Q: The target is YcgE, an uncharacterized HTH-type transcriptional regulator from Bacillus subtilis: MSTRNSRSELEKTAVQLFRKLGTRTVLFHQAAAQALGLFPTDLKSADILNEAGPMTAGELGKKTGLSTGSVTALVDRLEKAGYVAREKDPNDRRRVVIVPLTASKKHIKDLFRPLSESTMDLCREYTEEELELIFSFVGKAADIMEEELERLKQ

The starting minibinder is: EEWVKYPYPDFYGGFSVVYMLPKDAEVFKELIEELQEAYDKYKNGEISAEEFVKKAEEIKERMKEYKPESTSMSPDLKSLIEDVEELIEEAQQ

A: All structures and binding outcomes here are computed predictions, not measurements.

Q: The first mutant changes binder Lys5 to Asn, Tyr19 to Val and Thr71 to Arg. Tyr19 lies against target Asn50, Gly53, Pro54 and Pro100, and Thr71 hydrogen-bonds to target Glu87. Gain, loss or neutral?

A: A predicted loss, so the start remains the reference. No reliable pose emerges. Losing the ring at 19 may matter, but the substitutions aren't separated.

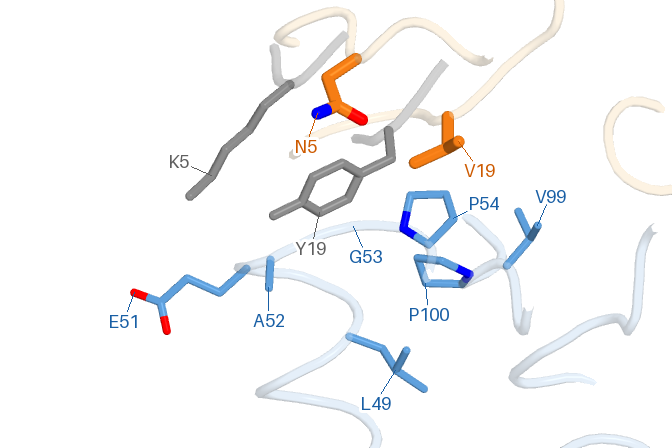
Tyr19 to Val and Lys5 to Asn near target Glu51 and Pro54, with old side chains gray, new ones orange and target residues blue. Only one of the repeated predictions is pictured each time, with dashes for its possible hydrogen bonds; the description keeps to bonds found in a majority of the models.

Q: Do Glu1 to Ser, Tyr19 to Trp and Asp76 to Asn weaken or strengthen binding? Tyr19 hydrogen-bonds to target Asn50's backbone; the others only graze the target.

A: They strengthen predicted binding, making this the reference. Trp19 keeps that bond and covers target Ala52, Gly53, Pro54 and Pro100. Ser1 and Asn76 touch little, so the broader ring is the likeliest contributor.

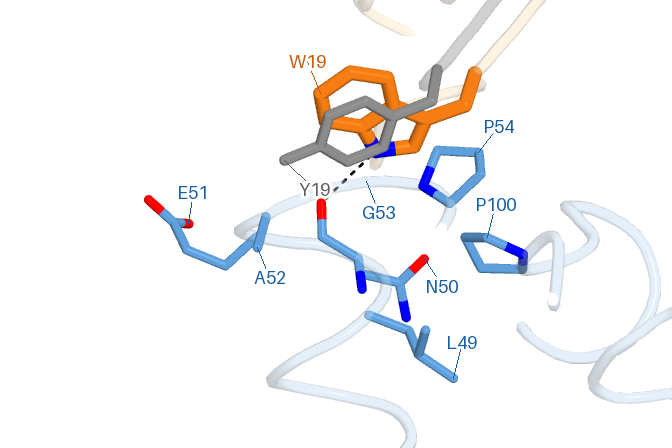
Tyr19 to Trp beside target Asn50, Pro54 and Pro100.

Q: Evaluate Ser70 to Tyr, Pro75 to Val and Asn76 to Tyr, where only Pro75 has firm contact, with target Leu101. Better, worse or equivalent?

A: About equivalent as modelled; the reference stays. Tyr70 meets target Glu87 and Tyr76 bonds to target Pro100's backbone, but Val75 only brushes the surface, perhaps offsetting them.

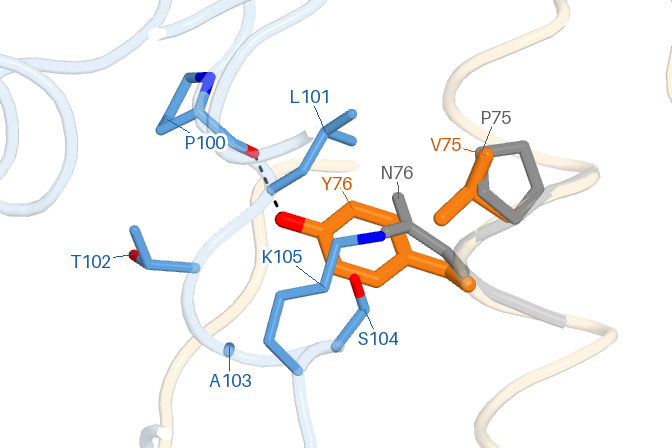
Asn76 to Tyr and Pro75 to Val along target Pro100 through Lys105.

Q: Ser70 skims target Glu87, and Pro75 rests on target Leu101. Are Ser70 to Thr and Pro75 to Leu a good or bad idea?

A: Good: predicted affinity rises, and this becomes the reference. Thr70 settles against Glu87, and Leu75 keeps the Leu101 contact. The added nonpolar bulk may fit more snugly.

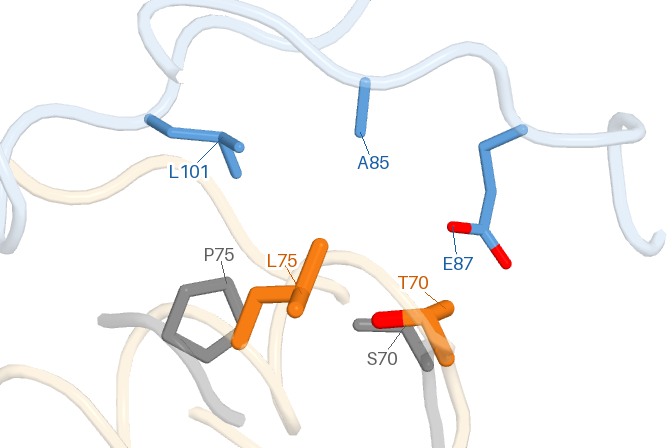
Pro75 to Leu and Ser70 to Thr near target Glu87 and Leu101.

Q: Do Trp3 to Met, Lys5 to Arg and Glu86 to Asp disrupt association? Trp3 covers target Pro54, Glu87, Val97 and Val99; the others hardly engage.

A: No, predicted association is about unchanged, and the reference stands. Met3 retains only Pro54 and Val99. New salt bridges, from binder Asp86 and Asp10 to target Lys106 and Lys109 respectively, may compensate.

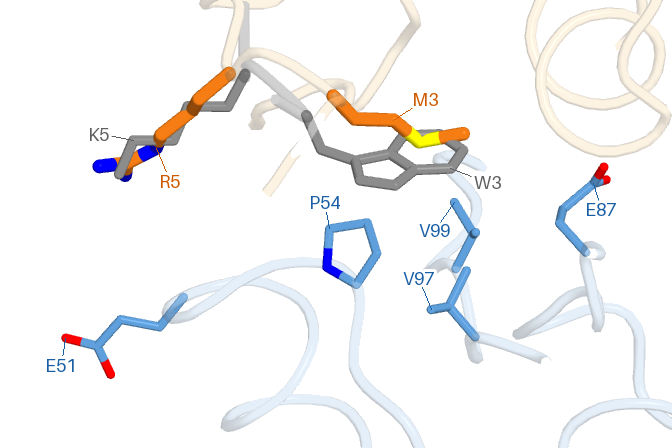
Trp3 to Met and Lys5 to Arg near target Glu51, Pro54 and Val99.

Q: Is the effect of Val18 to Ser, Trp19 to Phe and Ser79 to Ala positive, negative or null? Val18 grazes target Thr102, Trp19 covers the target's Pro54 loop, and Ser79 meets target Ala103.

A: Negative for predicted affinity, so none is kept. Ser18 contacts Thr102 and Ala79 retains Ala103, but Phe19 loses the bond to target Asn50. Its ring has no hydrogen-bond donor, which may contribute.

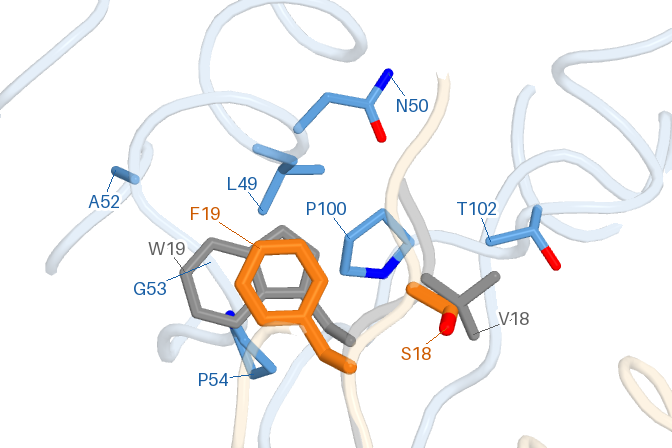
Trp19 to Phe and Val18 to Ser near target Asn50, Pro54 and Thr102.

Q: How would you label Thr71 to Glu with Lys78 to Glu? Thr71's backbone bonds to target Glu87; Lys78 has no lasting contact.

A: Neutral in the prediction, leaving the reference in place. Glu71 keeps the backbone bond, which presumably needs no threonine, and Glu78 stays unengaged.

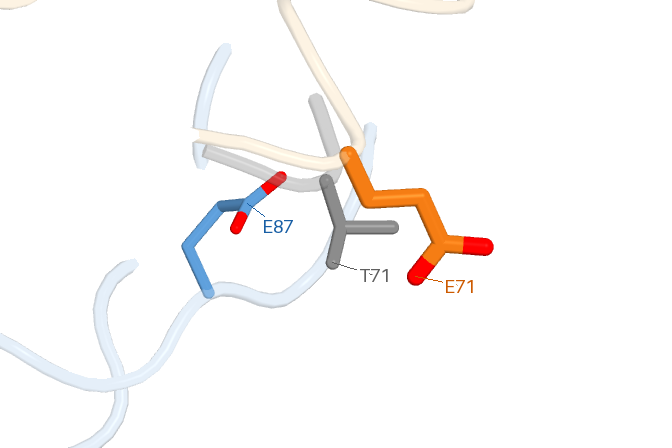
Thr71 to Glu beside target Glu87.

Q: Pro7 to Glu, Pro9 to Phe and Met20 to Ala alter binder strand residues with no persistent target contact. Weaker or stronger?

A: Stronger, as computed, and this is the new reference. The replacements also stay off the target, so contacts don't explain it. Proline suits strands poorly, so its removal might steady the sheet.

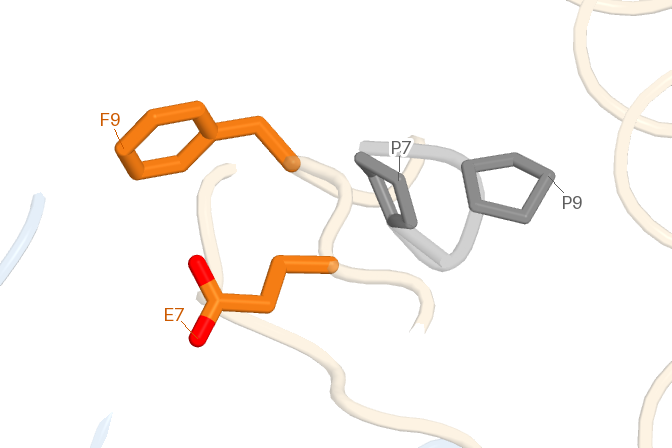
Pro9 to Phe and Pro7 to Glu, with the old binder overlaid on the new pose and no target residue close enough to draw.

Q: How do Leu21 to His, Asn76 to Leu and Asp83 to Val compare? Leu21 touches target Pro90, Asn76 now bonds to target Thr102's backbone, and Asp83 pairs with target Lys109.

A: Roughly equivalent in predicted binding; the reference holds. His21 keeps Pro90, Leu76 shifts to target Ser104, and Val83 loses the salt bridge, which therefore seems dispensable.

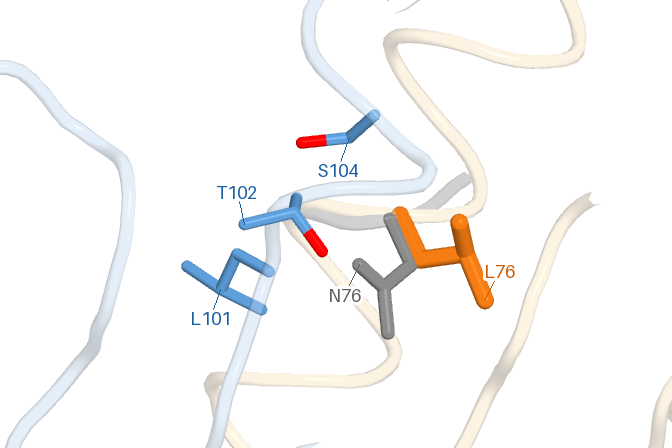
Asn76 to Leu near target Leu101, Thr102 and Ser104.

Q: Ser1 to Tyr, Gly13 to Asn and Glu86 to Trp: good idea or bad? Ser1 bonds to target Asn91, Gly13 skims target Ser116 and Met120, and Glu86 pairs with target Lys106.

A: Neither, really. Predicted binding holds steady, as does the reference. Tyr1's backbone bonds to Asn91, and Asn13 to target Ala103's backbone. Trp86 leans on target Lys106 and Arg113, perhaps making up for the salt bridge.

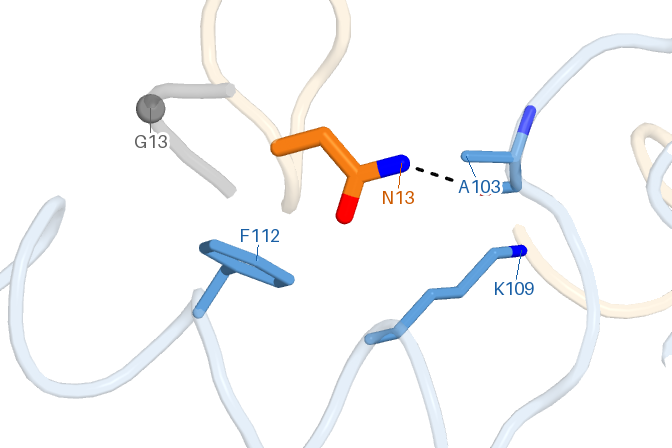
Gly13 to Asn near target Ala103, Lys109 and Phe112, with the old binder overlaid on the new pose.

Q: Tyr12 lies against target Lys109 and Arg113, while Ser79 brushes target Ser104. Do Tyr12 to Gln and Ser79 to Thr disrupt association?

A: No, modelled association is much the same, and neither is adopted. Gln12 hydrogen-bonds to Arg113, and Thr79 meets target Thr102 and Ala103. Polar contacts may stand in for the ring.

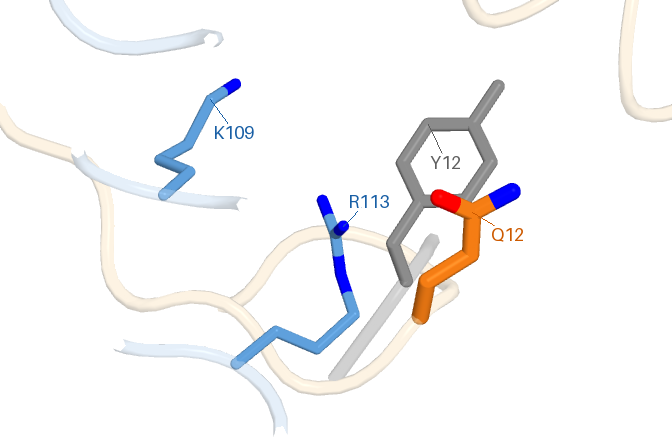
Tyr12 to Gln beside target Lys109 and Arg113.

Q: What is the effect of Thr70 to His, Ser72 to Trp and Asn76 to Asp? Thr70 touches target Glu87, Ser72 bonds to it through backbone and side chain, and Asn76 bonds to target Thr102.

A: Strongly negative for predicted affinity; the reference stays. His70 moves to target Pro90 and Asp76 to target Ala103. Trp72 presses on target Glu87, Val99 and Leu101, but the bonds from binder 71 and 72 to Glu87 vanish. Its bulk may pry that pairing apart, though the other substitutions could contribute.

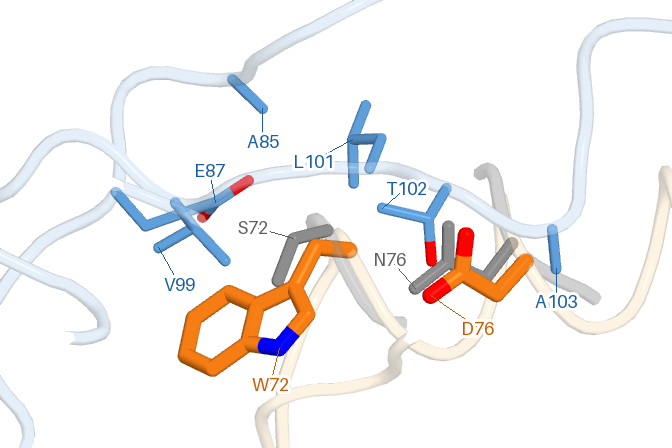
Ser72 to Trp and Asn76 to Asp near target Glu87, Val99 and Ala103.

Q: Trp19 covers the target's Pro54 loop, while Thr70 and Ser72 engage target Glu87. Are Trp19 to Tyr, Thr70 to Gly and Ser72 to Thr a gain, a loss or neutral?

A: A computed loss, so they are dropped. Tyr19 bonds to the backbone of target Asn50, Glu51 and Gly53, and Thr72 preserves the Glu87 bonds, but Gly70 scarcely reaches that residue. Smaller side chains at 19 and 70 may cost more than the added bonds return.

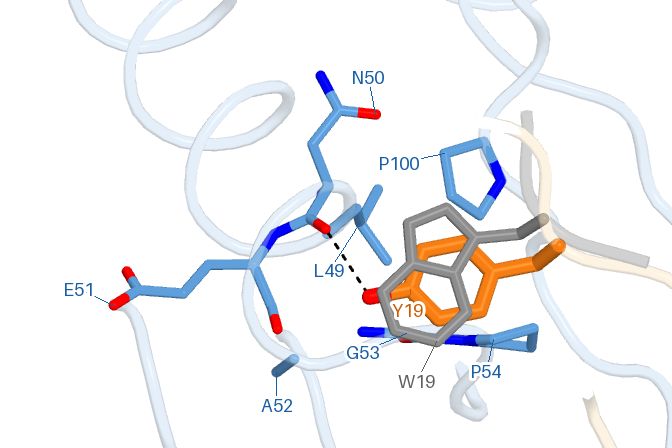
Trp19 to Tyr beside target Asn50, Glu51 and Gly53.

Q: Do Tyr12 to Glu, Trp19 to Phe and Asn76 to Leu weaken or strengthen binding? Tyr12 touches target Lys109 and Arg113; Trp19 and Asn76 bond to the target's backbone.

A: They weaken predicted binding and aren't kept. Glu12 forms salt bridges with target Lys106 and Arg113 but nears the like-charged target Asp110. Phe19 and Leu76 lose their bonds. Since Leu76 appeared in a neutral mutant, Phe19 and the repulsion are likelier causes.

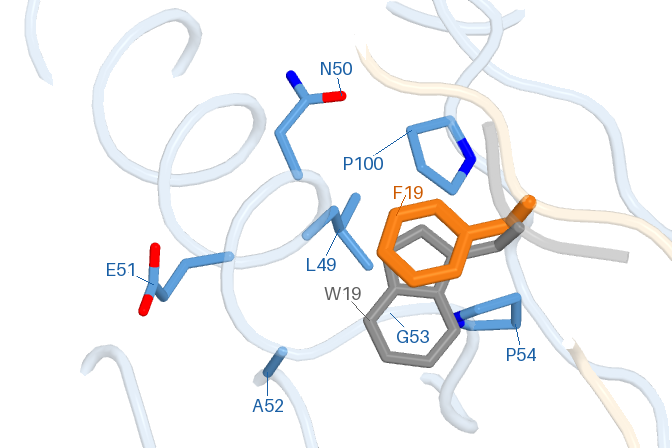
Trp19 to Phe beside target Asn50, Pro54 and Pro100.

Q: Which design is best overall?

A: The reference carrying Ser1, Glu7, Phe9, Trp19, Ala20, Thr70, Leu75 and Asn76. It is predicted to bind far better than the start, with moderate confidence in its interface: SEWVKYEYFDFYGGFSVVWALPKDAEVFKELIEELQEAYDKYKNGEISAEEFVKKAEEIKERMKEYKPETTSMSLNLKSLIEDVEELIEEAQQ

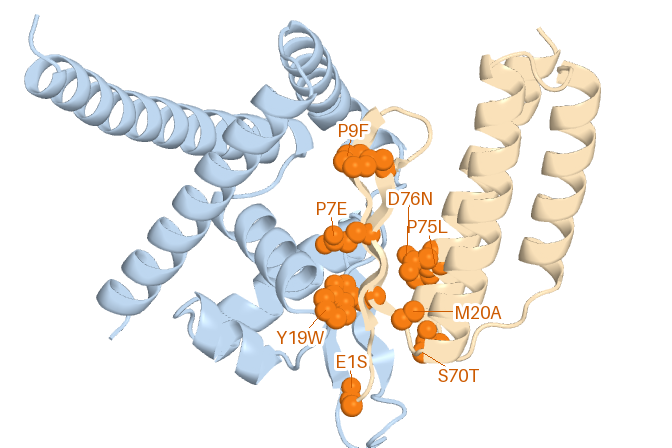
The final complex, with target pale blue, binder pale orange and substituted side chains as orange spheres.

Q: What does this target want from a binder?

A: The predictions favor a broad ring with a hydrogen-bond donor, tryptophan, at binder 19, covering target Pro54 and Pro100 and bonding to target Asn50. They also favor a small hydroxyl side chain at 72, backbone bonds from 71 and 72 to target Glu87 with Thr70 alongside, and Leu75 against target Leu101. Replacing the strand prolines may help. Binder 3 accepts tryptophan or methionine against target Pro54 and Val99, while 12, 83 and 86 seem more forgiving.

They disfavor valine or phenylalanine at 19, great bulk at 72, and possibly glycine at 70 or an acid near target Asp110. Every mutant combines substitutions, so each preference remains an inference.